# Covering a Greasy Groove Without Stranding Its Charges

How does a small protein hold on to a surface that is mostly greasy but dotted with charge? The target is a type I restriction modification DNA specificity domain-containing protein from the Terrabacteria group. Its site is built largely from helices that show leucine, isoleucine, valine and phenylalanine, with glutamate, lysine and histidine among them. Greasy side chains want to be buried together, while charged ones want a partner or water. A binder must serve both.

The structures and outcomes here are all computed, plausible estimates from a prediction model rather than measurements, and whether any design really binds is unknown.

Target sequence: MGEKELIPAIRFKGFTDPWEQRKISNYLQESKIEGGSGDVAQKLTVKLWGKGVVKKNDYGGSKSTKYFRREAGQFIYSKLDFLNGAFGVIPNELAGYESTADLPAFDVTSLNAKYLLLFVSQEKFYIKQGMIADGSRKAKRIHVGTFLTMPVLVPTLEEQNVIVATFNELESLIALHQRKLTVRANLLFRWGL

Starting binder, 63 residues: SVPAAIFIRFLVLASDNKDDPEIRKKAIKYLNKYFDVDIDEDDVDDVLDDVMNEIKKEAEKLR

Here is the predicted structure of the unmutated complex.
Amino acid sequence: MGEKELIPAIRFKGFTDPWEQRKISNYLQESKIEGGSGDVAQKLTVKLWGKGVVKKNDYGGSKSTKYFRREAGQFIYSKLDFLNGAFGVIPNELAGYESTADLPAFDVTSLNAKYLLLFVSQEKFYIKQGMIADGSRKAKRIHVGTFLTMPVLVPTLEEQNVIVATFNELESLIALHQRKLTVRANLLFRWGL
Amino acid sequence: SVPAAIFIRFLVLASDNKDDPEIRKKAIKYLNKYFDVDIDEDDVDDVLDDVMNEIKKEAEKLR
Repeated sequence: MGEKELIPAIRFKGFTDPWEQRKISNYLQESKIEGGSGDVAQKLTVKLWGKGVVKKNDYGGSKSTKYFRREAGQFIYSKLDFLNGAFGVIPNELAGYESTADLPAFDVTSLNAKYLLLFVSQEKFYIKQGMIADGSRKAKRIHVGTFLTMPVLVPTLEEQNVIVATFNELESLIALHQRKLTVRANLLFRWGL
Repeated sequence: SVPAAIFIRFLVLASDNKDDPEIRKKAIKYLNKYFDVDIDEDDVDDVLDDVMNEIKKEAEKLR
């Protein structure tokens, strides 16, 4: 029963293996490289709705606020905005930028980090998992220990890489022709339909 | 699923850009390249309607 539900209805050509359910903790190790204080840190933040990681326009802060250095390729999420789809992968141009413990980052192994980003950015994932963990519909902080217990559906690494490469081509086509996806298409992606 | 979301986004891109043959042709080319489908320009809107109806049916079963 569960195996048939793990085979997607629409699938890339050439892949027939069942997807496997695993815990996110199998692939993520939290990174806590010490950074500066809030008054000197070069800061990054995670946008809502899967819109990525950007430089934070913050020209100061408390010397008592601890920041951690982030590295390109790390997965990052917002504890406070988990239910609003605040997930990302640190881009090369923001390597060395910093965030607090409320925006935890992770080294990713044995899983394509961009595939993970696409998976968790589905609204049916983060709404469902966030509501189960919080016990209510109200937005609350999703802590690292809770996040690491959440399930992920994992195809082979080869299939993950094809999924990501195809998504990158979609983004490139849109960017090259300066087109945006319709609201309908974005909502369906967020809902995981 | 993530593959389904990508499939639908290419399909919507082709449908929404009827007046831009470069984008439309590329979107259809990628659909046929990466998925086990055979879609031409005349089929795009009908395929999109079928997919959207299947998604609506699936969403109703989960509620």

The binder has three helices. In the starting model, helix 1 lies along the target's greasy helices, with V2 against L118 and P3 against F12, W19 and I163. On helix 2, Y34 rests on F12 and T166 and hydrogen-bonds to E169. Each variant below is compared with the current lead, which at first is this starting design.

## 1. V2I + A4K + V12I

What happens when two valines of helix 1 grow by one carbon each, and A4 becomes a lysine?

Result: predicted binding is about unchanged, so the current lead stays as it is. The binder's I2 spreads from the target's L118 to Y115, F119 and Q122 as well. K4 still touches I10, while I12 loses V12's contact with A185. Elsewhere, S1 loses its backbone bond to G192 and P3 loses I163. The wider greasy contact at position 2 may simply be offset by these losses.

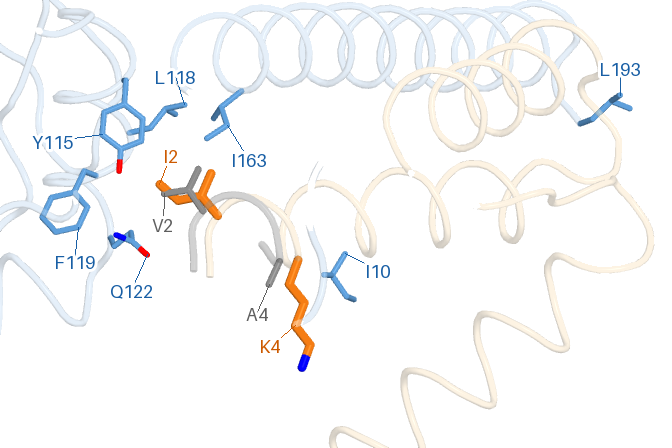
Close-up of V2I and A4K, old side chains gray, new ones orange and target residues blue, including I10, Y115, L118, F119 and Q122. Only one of the repeated predictions is pictured each time, with dashes for its possible hydrogen bonds; some don't hold up in repeat predictions, and the text doesn't count them.

## 2. P3I + F10L + Y30I

Three greasy positions change shape, two on helix 1 and one on helix 2. Does the site notice?

Result: this variant ranks higher and becomes the current lead, carrying all three substitutions. I3 keeps P3's contacts with the target's F12, W19 and I163 and adds I10 and R11. L10 keeps L170 but gives up T166, and I30 trades L173 for E169. Nearby, the binder's K33 gains a salt bridge with E169. The broader greasy contact of I3 is a likely contributor, though the three changes are not separated.

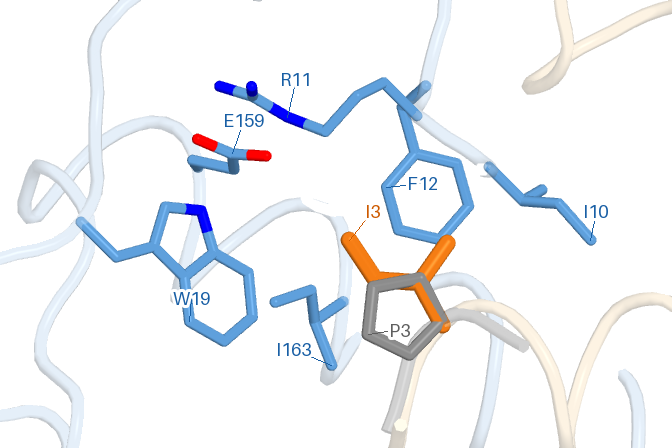
Close-up of P3I with target residues I10, R11, F12, W19, E159 and I163.

## 3. S1H + R9I + K26Y

Can a histidine at the binder's first residue, an isoleucine in mid-helix 1 and a tyrosine on helix 2 add useful contact?

Result: predicted binding is far worse, and the current lead stands. Yet the modelled contacts mostly grow. H1 reaches the target's P8 and W19, where S1 had only a glancing touch on Q122. I9 keeps L170 and adds A185 and F189, and Y26 keeps L173 while hydrogen-bonding to E169. Only V2's contact with Q122 disappears. The contacts do not explain this result.

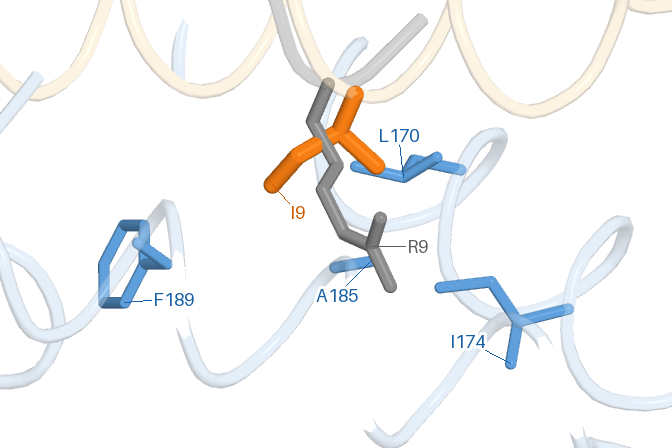
Close-up of R9I with target residues L170, I174, A185 and F189.

## 4. F7M + I30Y + D36E

Position 30 returns to tyrosine, F7 on helix 1 becomes a flexible methionine, and D36, in the loop after helix 2, gains a carbon. Is anything lost?

Result: the variant ranks lower, and the current lead is kept. M7 still lies against the target's I10, as F7 does. Y30 holds E169 and adds L173, while E36 settles on K13, which D36 only grazes. Nothing in these contacts accounts for the drop. It agrees with the gain seen when Y30 became isoleucine, but neither variant isolates that position.

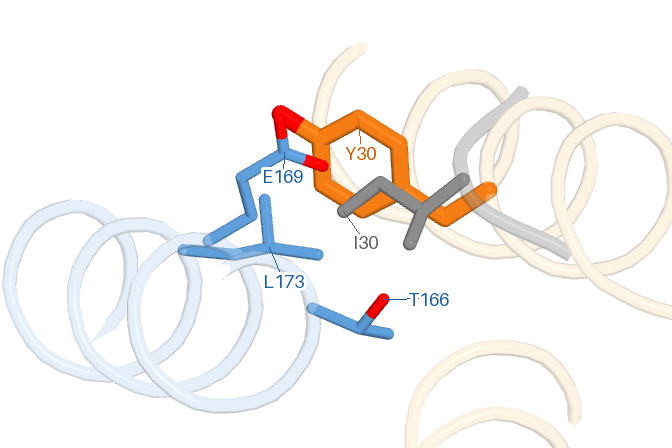
Close-up of I30Y with target residues T166, E169 and L173.

## 5. I3Y + A4F + I6W + Y34W

If greasy contact helps, why not fill the groove with large aromatic rings, three on helix 1 and one on helix 2?

Result: predicted binding drops sharply, and the current lead remains. The model finds no trustworthy placement for this variant, so its new contacts cannot be read. At stake are I3's contacts with the target's I10, R11, F12, W19 and I163, I6's with T166 and F167, and Y34's broad contact with its hydrogen bond to E169. Four bulky rings together are probably too large for the space.

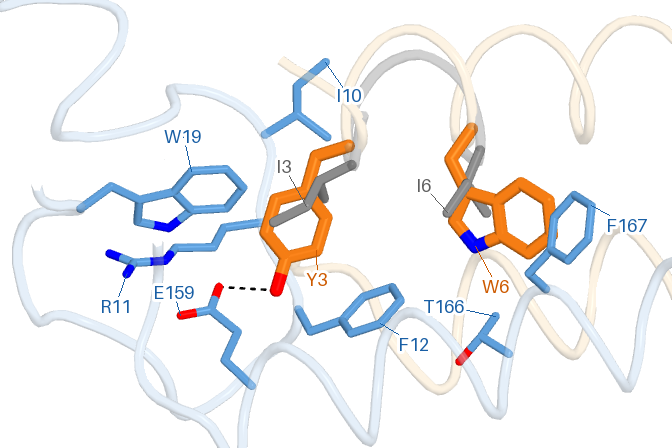
Close-up of I3Y and I6W with target residues I10, R11, F12, W19, E159, T166 and F167.

## 6. L13R + D20V + Y34F

Here a greasy residue gains a charge, a charged one turns greasy, and a tyrosine loses only its hydroxyl. How much does that matter?

Result: this variant ranks far lower, leaving the current lead in place. Again there is no reliable pose. In the lead, L13 rests on the target's L173, D20 in the loop after helix 1 forms a salt bridge with K180, and Y34 hydrogen-bonds to E169. Valine has no charge to offer K180 and phenylalanine no hydroxyl for E169, so lost polar partners are a plausible cause.

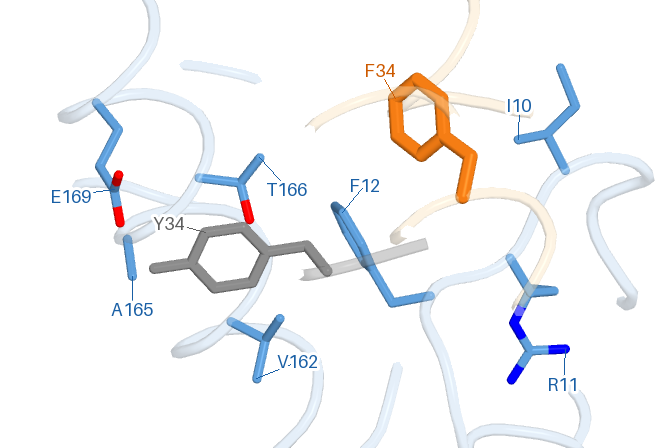
Close-up of Y34F, the variant laid onto the earlier design's pose, with target residues I10, R11, F12, V162, A165, T166 and E169.

## 7. V2I + I6M + D16E

V2I returns, now on a different background, joined by a longer, flexible side chain at position 6 and a longer acid at the end of helix 1. Does the company change the answer?

Result: predicted binding is improved, and all three substitutions enter the current lead. I2 adds F119 to V2's contacts with the target's L118 and Q122. M6 keeps T166 and F167 and extends to I163 and L170. E16, like D16, has no lasting contact. Methionine's length probably helps it cover more of the greasy surface, although its effect is not isolated.

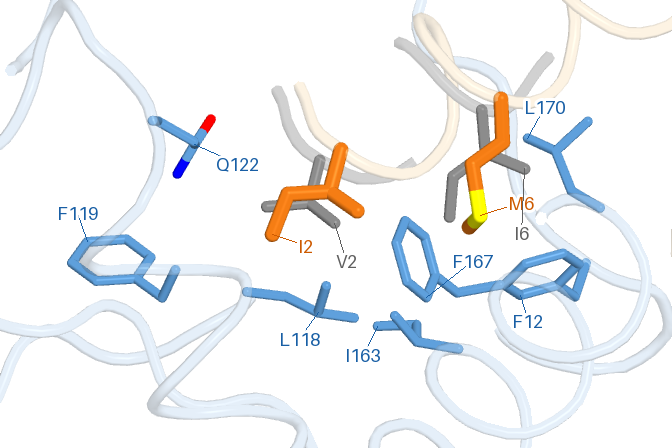
Close-up of V2I and I6M with target residues F12, L118, F119, Q122, I163, F167 and L170.

## 8. I2T + I8V + I23L + E58S

What if I2 becomes the smaller, more polar threonine, while I8, I23 and helix 3's E58 also change?

Result: the variant ranks far lower, and the current lead holds. T2 keeps the target's L118 but loses F119 and Q122. L23 loses L176, and S58 loses L6. The unchanged M6 lets go of I163, and N17 loses its hydrogen bond to H177. Position 8 touches nothing lastingly either way. Threonine's poorer fit to a greasy patch is a reasonable partial explanation.

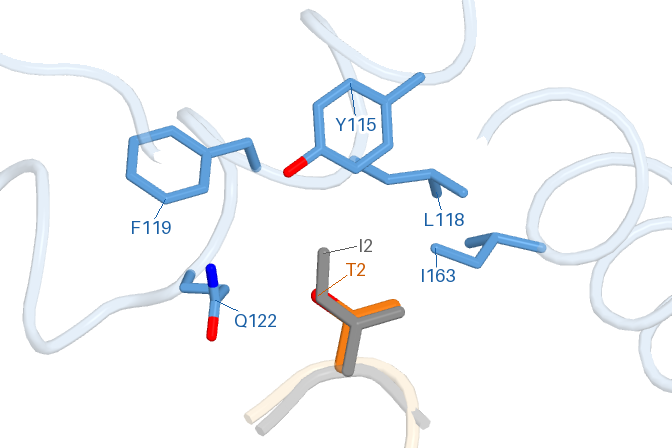
Close-up of I2T with target residues Y115, L118, F119, Q122 and I163.

## 9. R9I + E54K + E58R

R9I gets a second hearing, this time beside two helix 3 acids turned basic. Does the new setting suit it?

Result: predicted binding is reduced, so the current lead is unchanged. I9 keeps the target's L170 but loses I174. K54 gives up P8, while R58 keeps L6 and its side chain bonds to the backbone of E5. Meanwhile the binder's D20 and E22 both lose their salt bridges with K180. Those missing charge pairs may explain the decline, whichever substitution disturbs them.

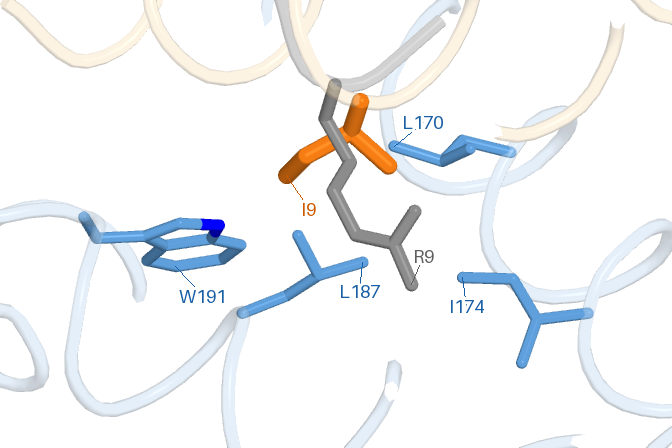
Close-up of R9I with target residues L170, I174, L187 and W191.

## 10. A4V + V12K + E54Q

These are modest changes at the edges: a slightly larger greasy residue at 4, a lysine at 12, and a neutral side chain at 54. Can they matter?

Result: the variant ranks higher, and its three substitutions join the current lead. Direct changes are small. V4 lightly touches the target's I7 and I10, K12 touches nothing lastingly, and Q54 only grazes I7 and P8. Elsewhere, I23 reaches K180, I30 regains L173, and D36 forms a backbone bond with R11. Valine's extra greasy surface near I10 may help a little, but the credit is shared.

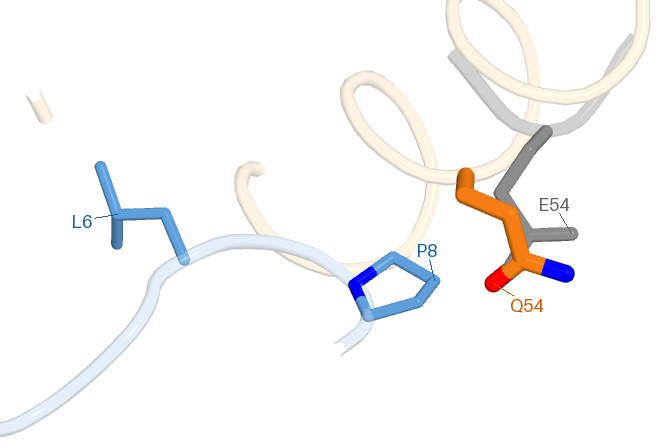
Close-up of E54Q with target residues L6 and P8.

## 11. I3L + K25D + K29S + L62E

One substitution sits in the groove, and three sit on helices 2 and 3 at positions without lasting target contact. Where would an effect come from?

Result: predicted binding is improved, and all four changes are carried forward in the current lead. L3 keeps the contacts of I3 with the target's I10, F12, W19 and I163 and adds R11. Positions 25, 29 and 62 still touch nothing lastingly, but the unchanged K26 gains a salt bridge with E169. That new pairing of opposite charges is a plausible benefit, though its trigger is unclear.

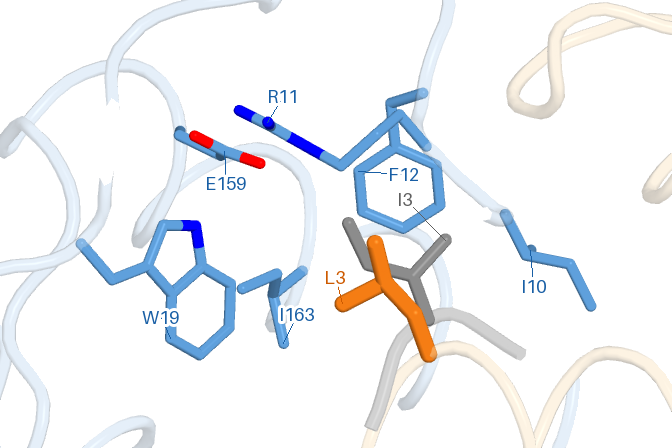
Close-up of I3L with target residues I10, R11, F12, W19, E159 and I163.

## 12. A5I + D20Y + V51K

Can a larger greasy residue on helix 1 and a lysine on helix 3 make up for replacing the loop's aspartate?

Result: this variant ranks lower, and the current lead remains. I5 finds the target's W191, and K51 finds I10, both new contacts. But Y20 has no lasting contact, where D20 holds K180 in a salt bridge, and F35 loses T166. Tyrosine carries no negative charge to pair with lysine, which is a likely part of the cost.

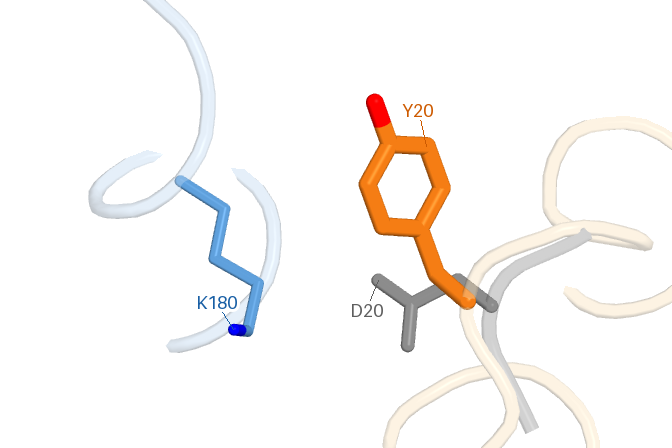
Close-up of D20Y with target residue K180.

## 13. I2L + I23M + A27K

Two greasy residues are swapped for greasy relatives, and helix 2's small A27 becomes a lysine. Is like for like good enough?

Result: predicted binding is far worse, and the current lead stays. The model gives no dependable pose. In the lead, I2 lies against the target's L118, F119 and Q122, I23 covers L173, L176, H177 and K180, and A27 grazes L173. Placing lysine's charge near that leucine may be costly, but the shape changes at 2 and 23 could matter as well.

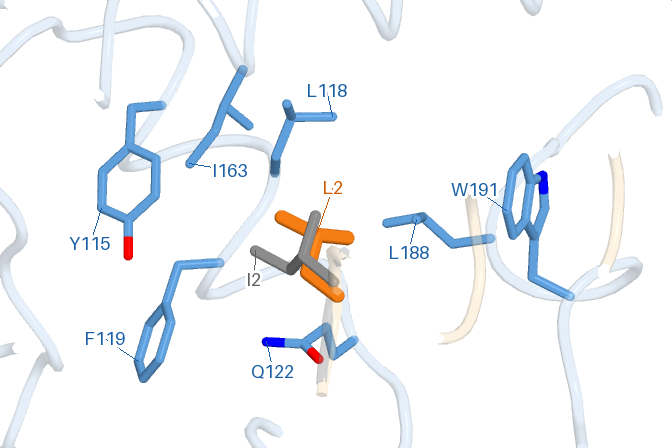
Close-up of I2L with target residues Y115, L118, F119, Q122, I163, L188 and W191.

## 14. L3I + M6Y + R9F + Y34D

Position 3 goes back to isoleucine, two aromatics enter helix 1, and Y34 becomes an acid. What does the groove make of that?

Result: the variant ranks far lower, so the current lead is retained. No pose can be trusted. The lead's Y34 covers the target's F12, V162, A165 and T166 and hydrogen-bonds to E169. Aspartate would bring a negative charge toward that glutamate, so repulsion is a fair suspicion. I3 served well in earlier leads, which makes it an unlikely sole cause.

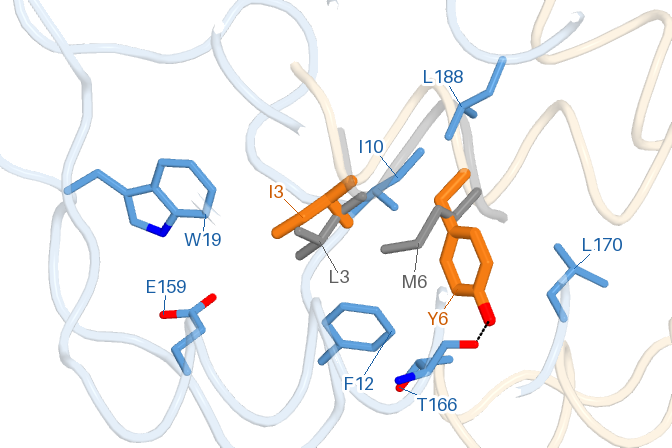
Close-up of L3I and M6Y with target residues I10, F12, W19, E159, T166, L170 and L188.

## 15. I2Y + M6H + A27L

What if two greasy contacts on helix 1 become rings with polar groups, while A27 grows into a leucine?

Result: predicted binding falls steeply, and the current lead is not replaced. Once more, the pose is unreliable. I2's contacts with the target's L118, F119 and Q122 are at risk, as are M6's with T166, F167 and L170. Histidine is more polar than methionine and a poorer match for F167 and L170, which may contribute.

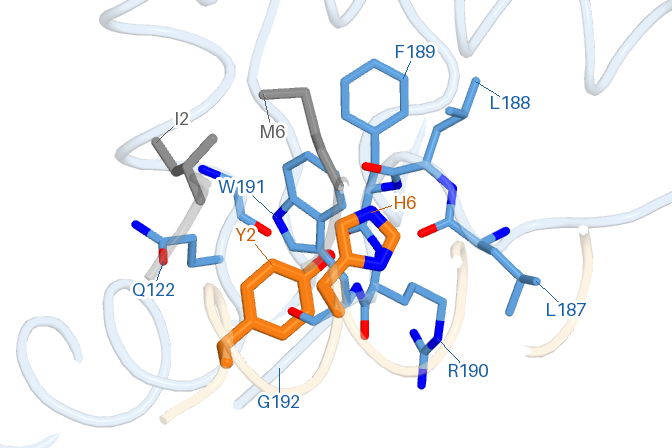
Close-up of I2Y and M6H with target residues S121, Q122, L187, L188, F189, R190, W191 and G192.

## What this target wants from a binder

The best design overall is the one reached with I3L + K25D + K29S + L62E, and it ranks far above the start.

Final binder: SILVAMFIRLLKLASENKDDPEIRDKAISILNKYFDVDIDEDDVDDVLDDVMNQIKKEAEKER

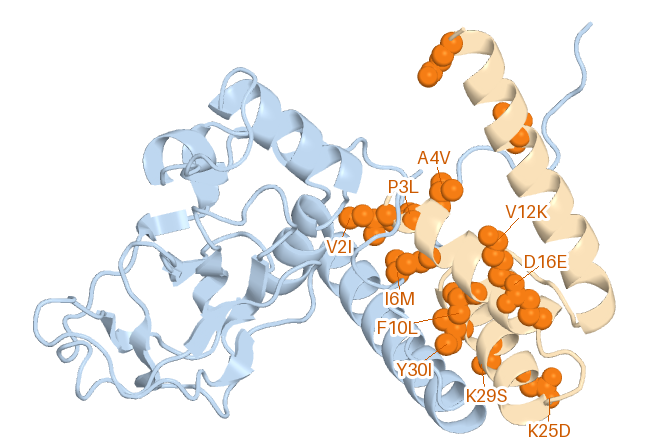
The whole final complex, target pale blue and binder pale orange, with side chains that differ from the start shown as orange spheres.

The predictions favor a greasy face on helix 1. Position 2 does best as isoleucine, against the target's L118 and F119: threonine, leucine and tyrosine all appear in much lower-ranked variants. Position 3 suits isoleucine or leucine, reaching F12, W19 and I163, and position 6 suits methionine over T166, F167 and L170. Aromatic replacements at 3 and 6 occur only in variants that fall sharply. L13, near L173 and H177, is best left greasy, and R9 is best kept, since isoleucine and phenylalanine there always accompany a decline.

Helix 2 and the loop before it supply the charge. D20 and E22 pair with K180, K26 and K33 with E169, and both substitutions tried at D20 come with losses. I23 covers L173 and L176, while A27 seems to need to stay small. Y34 combines broad contact with a hydrogen bond to E169, and tryptophan, phenylalanine and aspartate there all coincide with steep drops.

Every variant changes several residues at once, so these are patterns rather than proofs. The safest reading is to match grease with branched or flexible side chains, keep acids facing K180 and lysines facing E169, and avoid crowding the groove with rings.